Scientist: The target is bacterial glycine cleavage system H protein: MRPQDRSYLESHEWALLEDNIAIIGITDFAVEQLGELVFLELPETGITVDRGDTLGEIESVKAVSEFYSPVAGTVTEVNAGLPDALEPLQENPLDKGWLVKIQVQDATAVEGLLDAAGYEEVVSTQS

The starting binder is this nanobody: QVQLQESGGGLVQAGGSLRLSCAASGYPVSKVGMGWYRQAPGKEREFVAAIFSLGRTLYADSVKGRFTISRDNAKNTVYLQMNSLKPEDTAVYYCAASLFSVLGPDYWGQGTQVTVSS

Structure prediction before any mutation:
């Protein structure tokens, strides 16, 4: 069972809400399916996004894709070392491999997203 | 429901050019990653080019400098301009969309044949 302290999207992003800051990443399932990661593009800080807006781009040896925001808000921080050294994302996507931090208005920002059990159901239909 | 329709394929002599079009419906091309893939007979499908929702483009090494991906948001259409075509570019070309999936394309067109004669 993946961590229950956060919310998930069917598109394989996760959001961990601490106060009014949502920490965003992609799941270990997504990294497993992508295989060896070769490129990451993170957004600029200060941009405002809606739920479902693109945050950045990921490339692996198998796929070229984008990752999306689970929440609406303003990007306040990015994991700026990741594009230069992808190992934290490759090896620890649920913790050290976080991608962006988004300032949200309140806890309602994650309403309607999947919990860990709901995300396990998505994974079971795609494995 | 997203639908993708390719057009513009055909027979062309080596060194020639073609422009492929991918008309999309059901979702704005400006908000998703769009790409072109190709599959020659007896080979696996391979990546050709992508245009990301934020505008960055990416190309396979085999087509860099010869192919250009672009989009027209008003027409909800993505293009692949193919110049300096070679016989090894012969394949069925597929338009693809990555609609809210970090895993890559989840919507595909039916393909358009490109044949490059020597």
């Amino acid at each position: 069972m993946r961590p229950q302290d956060r919310s998930y999207l069917e598109s394989h992003e996760w959001a961990l809400l601490e106060d009014n800051i949502a920490i965003i990443g992609i799941t270990d399932f997504a990294v497993e399916q992508l295989g060896e990661l070769v490129f990451l593009e993170l957004p600029e800080t200060g941009i405002t996004v809606d739920r479902g807006d693109t945050l950045g781009e990921i490339e692996s040896v198998k796929a070229v894709s984008e990752f999306y925001s689970p929440v609406a808000g303003t990007v306040t921080e990015v994991n700026a070392g990741l594009p230069d050294a992808l190992e934290p994302l490759q090896e620890n996507p649920l913790d050290k491999g976080w991608l962006v931090k988004i300032q949200v208005q309140d806890a309602t920002a994650v309403e309607g997203l999947l919990d860990a059990a709901g995300y396990e159901e998505v994974v079971s239909t795609q494995s | 429901q997203v639908q993708l329709q390719e057009s513009g394929g055909g027979l062309v002599q080596a060194g020639g050019s073609l422009r492929l079009s991918c008309a999309a419906s059901g979702y704005p091309v400006s908000k998703v990653g769009m790409g072109w893939y190709r599959q020659a007979p007896g080979k696996e499908r391979e990546f050709v080019a992508a245009i990301f929702s934020l505008g960055r483009t990416l190309y396979a090494d085999s087509v860099k400098g010869r192919f250009t991906i672009s989009r027209d948001n008003a027409k909800n259409t993505v293009y692949l301009q193919m110049n300096s075509l070679k016989p090894e570019d012969t394949a069925v070309y597929y338009c693809a969309a990555s609609l809210f999936s970090v895993l890559g394309p989840d919507y595909w067109g039916q393909g358009t044949q490109v044949t490059v004669s020597s």

All structures and outcomes here come from predictions, not from measurements of binding.

What happens with valine in place of Ser53 in the binder's CDR2 loop and proline in place of Phe100 in CDR3?

Colleague: Predicted binding is far weaker, with no reliable pose. Ser53 hydrogen-bonds to the target's Thr54 and Glu66, and valine lacks its hydroxyl. Proline could also distort CDR3, so either substitution may be responsible.

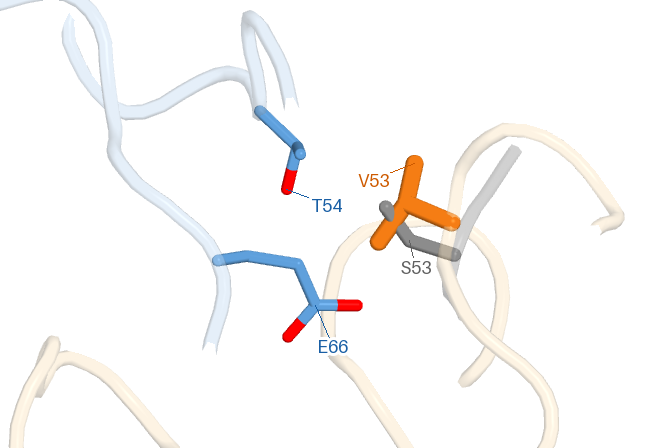
Valine in place of Ser53 beside target Thr54 and Glu66, with the old side chain gray, the new one orange and target residues blue. The close-ups each come from a single predicted structure, whose polar contacts are dashed; only those that persist from model to model count as bonds in the text.

Scientist: How about tryptophan in place of Phe52 in CDR2 and leucine in place of Gly104 in CDR3?

Colleague: That design is much less likely to bind, by the model, which cannot place it confidently. Phe52 rests against target Glu57, Val64 and Glu66, while Gly104 grazes target Val64 and Ser65. Added bulk may crowd either spot.

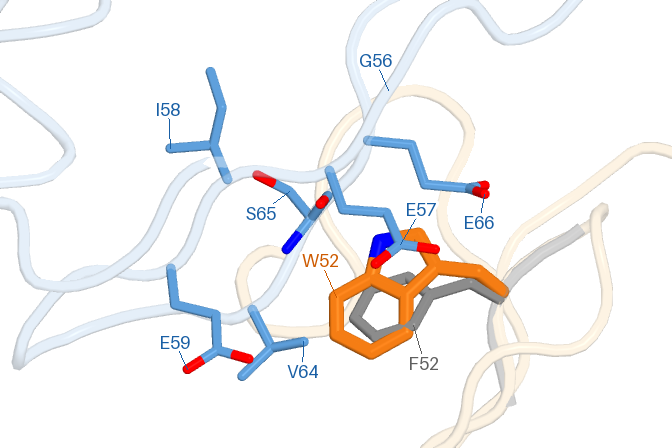
Tryptophan in place of Phe52, laid onto the earlier pose near target Glu57, Val64 and Glu66.

Scientist: And methionine in place of Phe52, proline in place of both Ser98 and Val102, and leucine in place of Ser101?

Colleague: Predicted binding is about the same, so the starting design remains the current lead. Met52 keeps phenylalanine's partners, and Leu101 reaches the target's hydrophobic Ile26, Leu34 and Ile58. The prolines lose CDR3 backbone hydrogen bonds to target Tyr68, Ser11 and Ser65, though neighboring residues form new ones. Gains and losses seem to cancel.

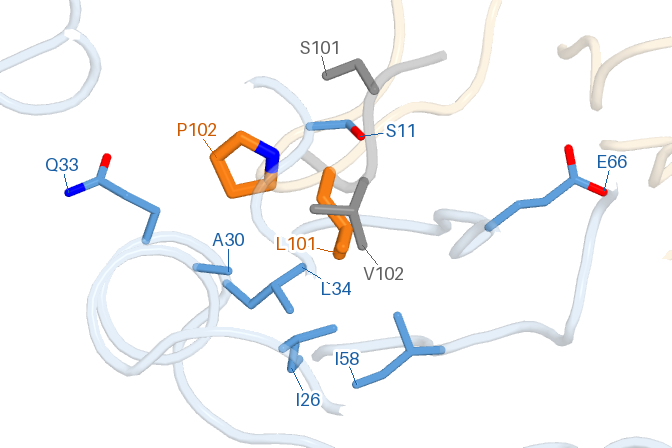
Proline in place of Val102 and leucine in place of Ser101 near target Ala30, Leu34 and Ile58, with the old binder laid onto the new pose.

Scientist: In CDR1, what about arginine in place of Val32 and isoleucine in place of Gly33?

Colleague: Predicted binding is much stronger, and this becomes the current lead. Val32 only brushes target Glu66, whereas the longer arginine lies against target Tyr68 and hydrogen-bonds to the Gly52 backbone. Ile33 trades glycine's backbone hydrogen bond for packing against target Ser65 and Glu66. Either or both could supply the gain.

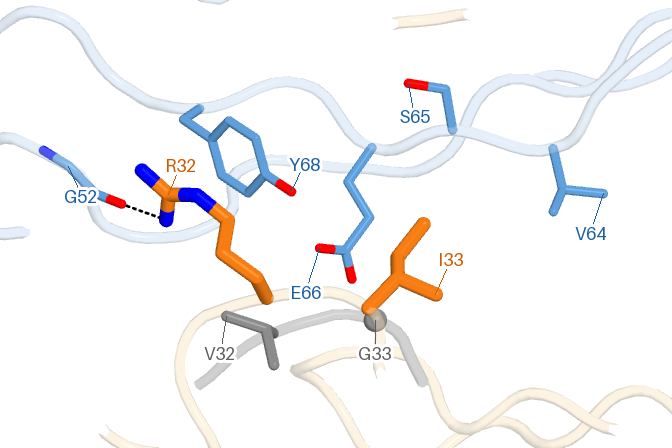
Isoleucine in place of Gly33 and arginine in place of Val32, with target Gly52, Ser65, Glu66 and Tyr68.

Scientist: Suppose we take glutamate in place of Arg32, tyrosine in place of Ile33, valine in place of Leu54 and lysine in place of Arg56?

Colleague: The set is computed to be highly unfavorable, leaving no dependable pose. It alters both new CDR1 contacts, Leu54's packing on target Thr54, and the arginine that salt-bridges target Glu57 and Glu59. Glutamate may also suit this acidic surface poorly.

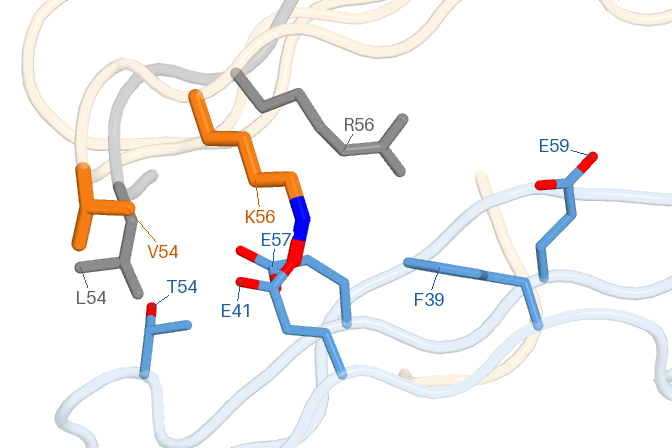
Lysine in place of Arg56 and valine in place of Leu54, with target Thr54, Glu57 and Glu59.

Scientist: What comes of leucine in place of Phe52, tryptophan in place of Phe100 and glutamine in place of Leu103?

Colleague: By the model, this is more likely to bind, and all three enter the current lead. The pose shifts. Where Phe100 hardly meets the target, Trp100 spreads across its Ser11, His12, Ala30, Gln33, Leu34 and Ser65, and pairs backbones with Glu66. Gln103 leaves target Gln33 for Ala63 and a hydrogen bond to the Val64 backbone, while Leu52 retains target Glu57 and Glu66. The broad indole ring plausibly helps, but its effect is not isolated.

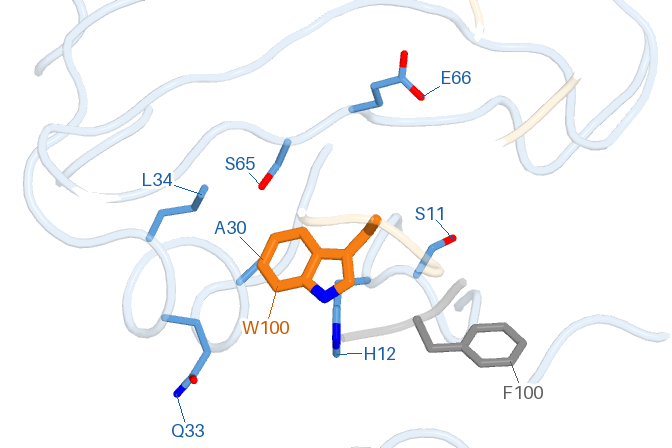
Tryptophan in place of Phe100 near target His12, Gln33, Leu34 and Glu66, with the old binder laid onto the new pose.

Scientist: What about alanine in place of framework Leu58 and phenylalanine in place of Leu99 in CDR3?

Colleague: Predicted binding is weaker. Phe99 packs against target Glu10 and Ser11, which leucine only skims, but the short Ala58 nearly loses target Val64. Binder Gln103 also loses its hydrogen bond there. Those losses may outweigh the added packing.

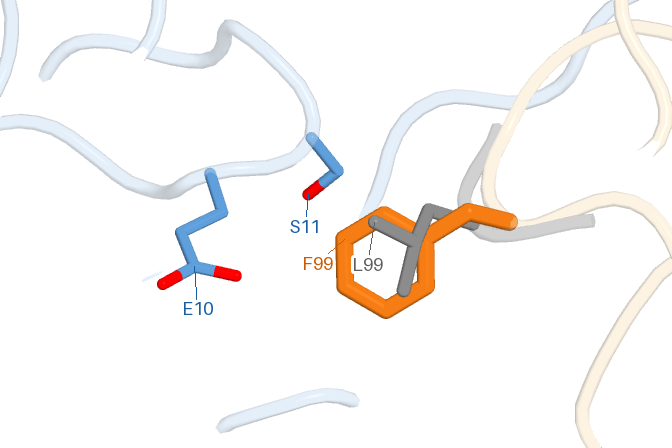
Phenylalanine in place of Leu99, beside target Glu10 and Ser11.

Scientist: Within CDR3, how do arginine in place of Leu99, methionine in place of Ser101 and leucine in place of Asp106 fare?

Colleague: Together they are computed to be very unfavorable. Arg99 gains a salt bridge to target Glu10, Met101 exchanges serine's hydrogen bond to target Ser65 for packing on Val64, and position 106 has no lasting contact either way. Binder Trp100 and Val102 lose their backbone pairing with target Glu66 and Val64, which may be the cost.

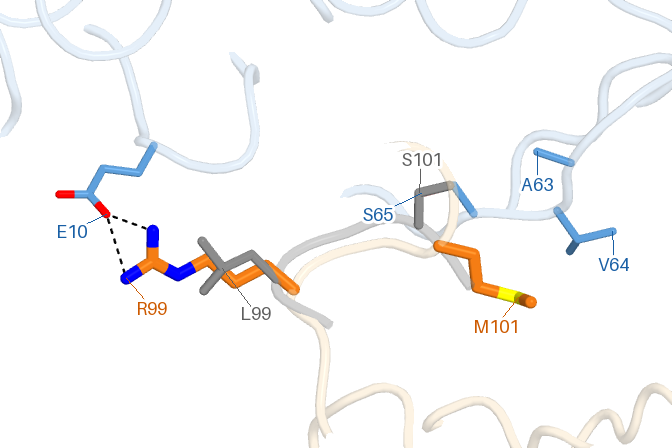
Methionine in place of Ser101 and arginine in place of Leu99, with target Glu10, Val64 and Ser65.

Scientist: And arginine in place of Leu99 and methionine in place of Ser101, with threonine in place of Pro28 in CDR1?

Colleague: Again, predicted binding is far weaker. Neither residue at 28 holds a target contact. Arg99 bridges to target Glu10 and Met101 meets target Val64, but the same backbone pairing disappears. The salt bridge apparently cannot compensate.

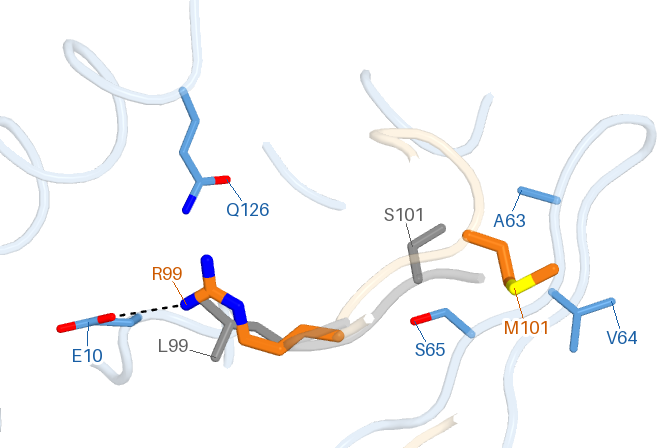
Arginine in place of Leu99 and methionine in place of Ser101, with target Glu10, Val64 and Gln126.

Scientist: This round has serine in place of Lys31, leucine in place of Arg32, lysine in place of Arg56 and aspartate in place of Ser101. What happens?

Colleague: The model makes binding much less likely and finds no convincing pose. Lys31 is marginal to the interface, but leucine cannot reproduce Arg32's hydrogen bond to target Gly52. Removing positive charges and adding a negative one may also hurt against this acidic target.

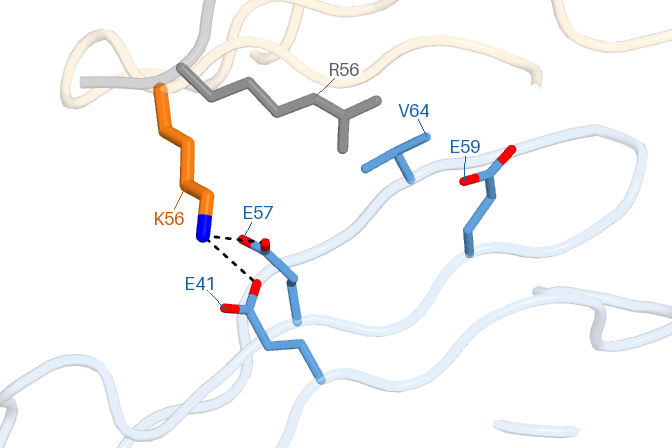
Lysine in place of Arg56, near target Glu41, Glu57 and Glu59.

Scientist: How about leucine in place of Ile33, glutamate in place of Leu99, arginine in place of Trp100 and threonine in place of Ser101?

Colleague: Predicted binding weakens sharply. In a shifted pose, Thr101 hydrogen-bonds to target Ser11, Glu13 and Glu66, but Arg100 packs only against target Glu10 and Ser11. The new polar contacts seem a poor replacement for tryptophan's broad coverage and the loop's former backbone pairing.

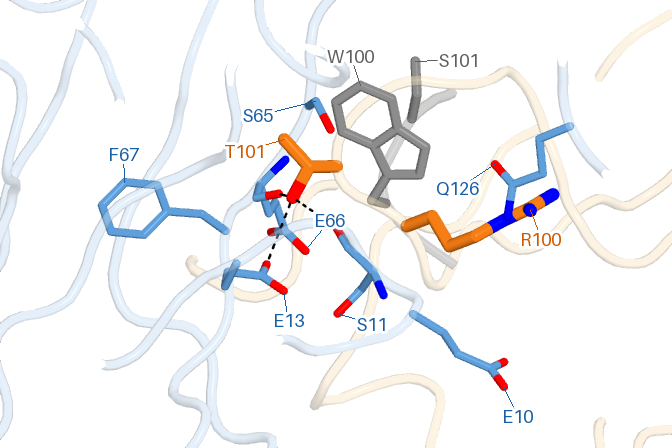
Arginine in place of Trp100 and threonine in place of Ser101, with target Glu10, Ser11, Glu13 and Glu66.

Scientist: What of lysine in place of Arg32 and threonine in place of Trp100?

Colleague: This pair is computed to be strongly unfavorable. Lys32 keeps target Tyr68 but misses the hydrogen bond to Gly52, and the small Thr100 scarcely reaches the target. The pose shifts, and binder Ser101 and Val102 lose hydrogen bonds, suggesting that tryptophan helps seat the loop.

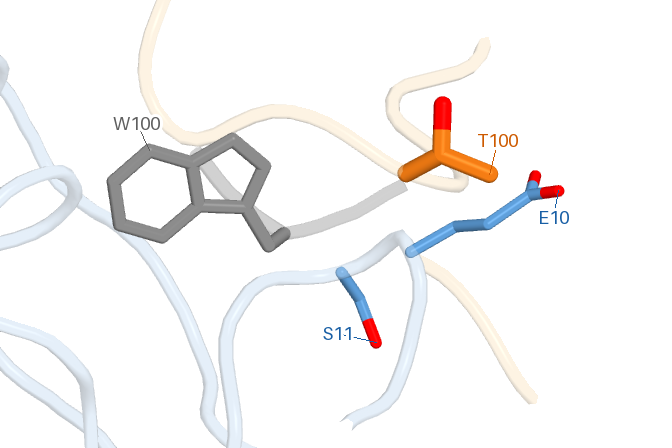
Threonine in place of Trp100 near target Glu10 and Ser11, with the old binder laid onto the new pose.

Scientist: And isoleucine in place of Arg32, alanine in place of Ile33 and tyrosine in place of Trp100?

Colleague: Binding is far less likely, by the model, and the pose is uncertain. Tyrosine is aromatic but smaller than tryptophan. Position 32 also loses its hydrogen-bonding side chain, and alanine offers less surface to target Glu66, so tyrosine alone cannot be blamed.

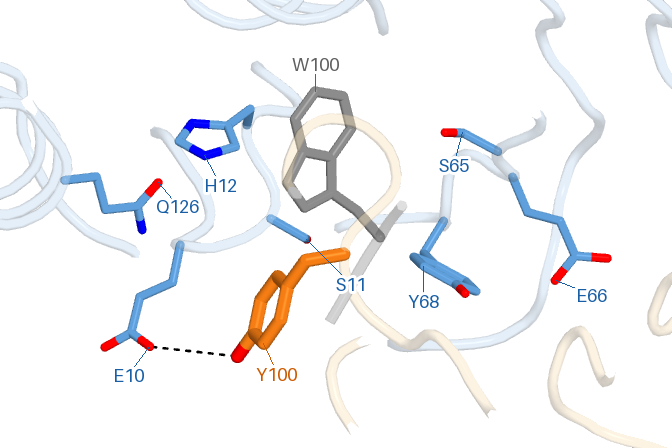
Tyrosine in place of Trp100, near target Ser11, His12, Ser65 and Glu66.

Scientist: What follows from phenylalanine in place of both Arg32 and Leu99, glutamine in place of Ile33 and alanine in place of Leu52?

Colleague: Much weaker predicted binding, without a trustworthy pose. In the current lead, Ile33 and Leu52 both lie against target Glu66. Making one polar and shortening the other may undo that fit, as may losing Arg32.

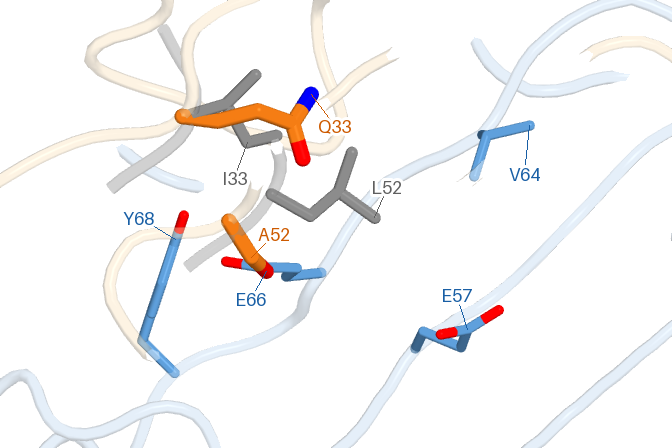
Alanine in place of Leu52 and glutamine in place of Ile33, with target Glu57, Val64, Glu66 and Tyr68.

Scientist: How do methionine in place of Leu52 and glycine in place of Leu99 compare?

Colleague: They are computed to be markedly unfavorable. Met52 keeps leucine's contacts and adds target Val64, and position 99 makes little contact before or after. Yet binder Arg32, Trp100 and Ser101 all lose hydrogen bonds. Glycine's flexibility may loosen CDR3, although methionine could contribute.

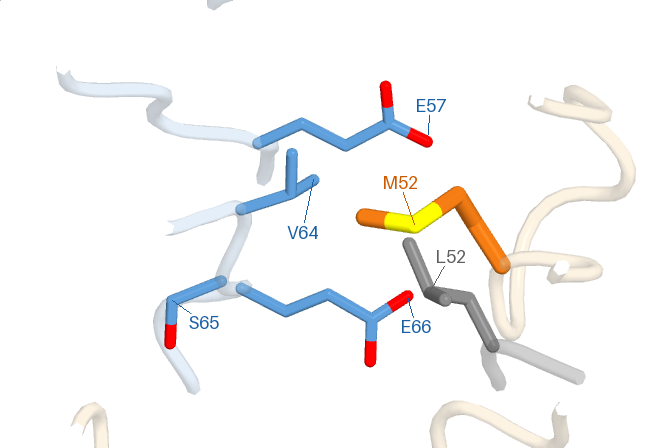
Methionine in place of Leu52, beside target Glu57, Val64 and Glu66.

Scientist: What about phenylalanine in place of Leu54, arginine in place of Leu99, methionine in place of Ser101 and aspartate in place of Gly104?

Colleague: Predicted binding is stronger, and all four join the current lead. Arg99 salt-bridges target Glu10, while Met101 gives up serine's hydrogen bond to nestle against target Leu34, Ala63 and Ser65. Unlike in the earlier rounds with this pair, CDR3's backbone pairing survives. Phe54 touches target Thr54 just as leucine does, and position 104 still has no stable contact, so their contacts don't explain the difference.

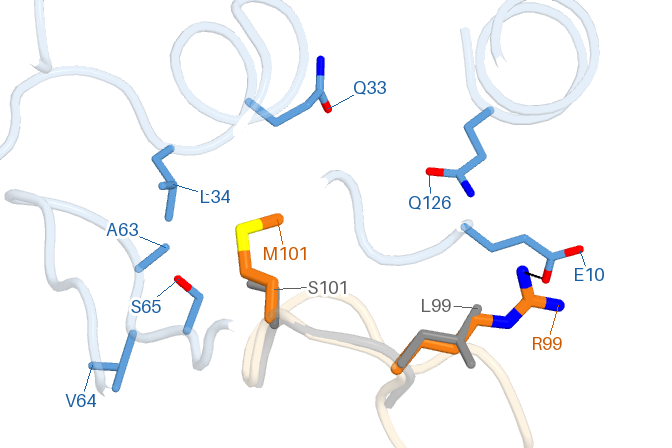
Methionine in place of Ser101 and arginine in place of Leu99, with target Glu10, Leu34, Ala63 and Ser65.

Scientist: And lysine in place of Arg32, arginine in place of Ile33, leucine in place of Phe54 and methionine in place of Trp100?

Colleague: That variant is much less likely to bind, by the model, and has no reliable placement. Lysine may again miss target Gly52, arginine may crowd position 33, and methionine lacks tryptophan's wide, flat surface. Their effects cannot be separated.

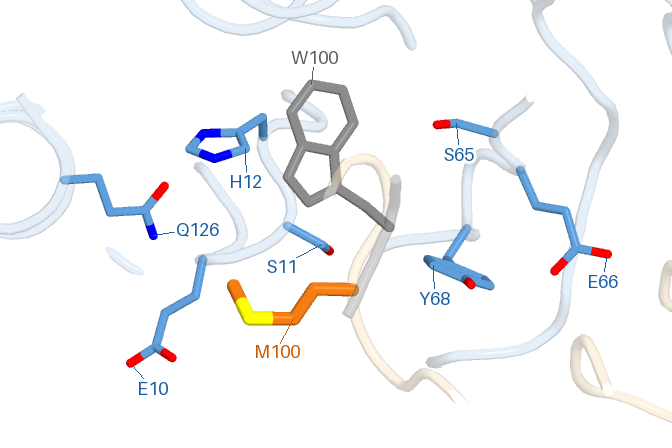
Methionine in place of Trp100, near target Ser11, His12, Ser65 and Glu66.

Scientist: Which design comes out best overall?

Colleague: The one combining the substitutions of rounds four, six and sixteen. Its predicted binding is far stronger than the starting design's, and its interface is confidently modelled: QVQLQESGGGLVQAGGSLRLSCAASGYPVSKRIMGWYRQAPGKEREFVAAILSFGRTLYADSVKGRFTISRDNAKNTVYLQMNSLKPEDTAVYYCAASRWMVQDPDYWGQGTQVTVSS

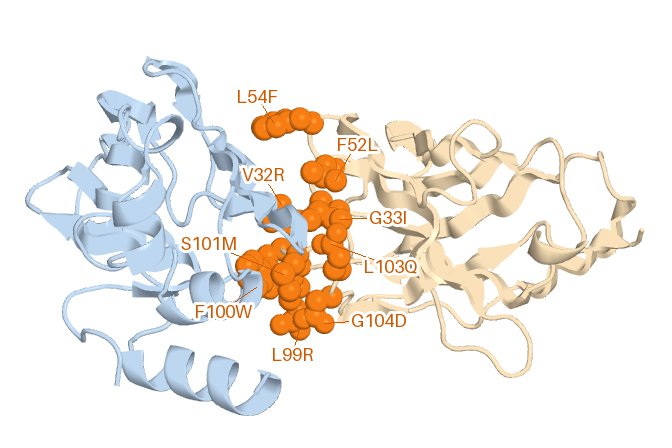
The whole final complex, with the target pale blue, the binder pale orange and side chains that differ from the start as orange spheres.

Scientist: So what does this target want from a binder?

Colleague: The predictions favor a CDR3 whose backbone pairs with target Val64 and Glu66. That loop carries a broad tryptophan at 100, a hydrophobic methionine at 101, valine at 102 and a hydrogen-bonding glutamine at 103. Arginines suit position 32, reaching target Gly52 and Tyr68, and positions 56 and 99, facing target glutamates. Hydrophobic side chains at 33, 52, 54 and 58 supply packing, while binder Ser53 offers a hydroxyl to target Thr54 and Glu66.

The predictions disfavor combinations that replace Arg32 or Trp100, shrink 52 or 58 to alanine, or put glycine at 99. These preferences all come from grouped substitutions, and context matters: Arg99 and Met101 are favored only in the design that keeps CDR3's backbone paired with the target.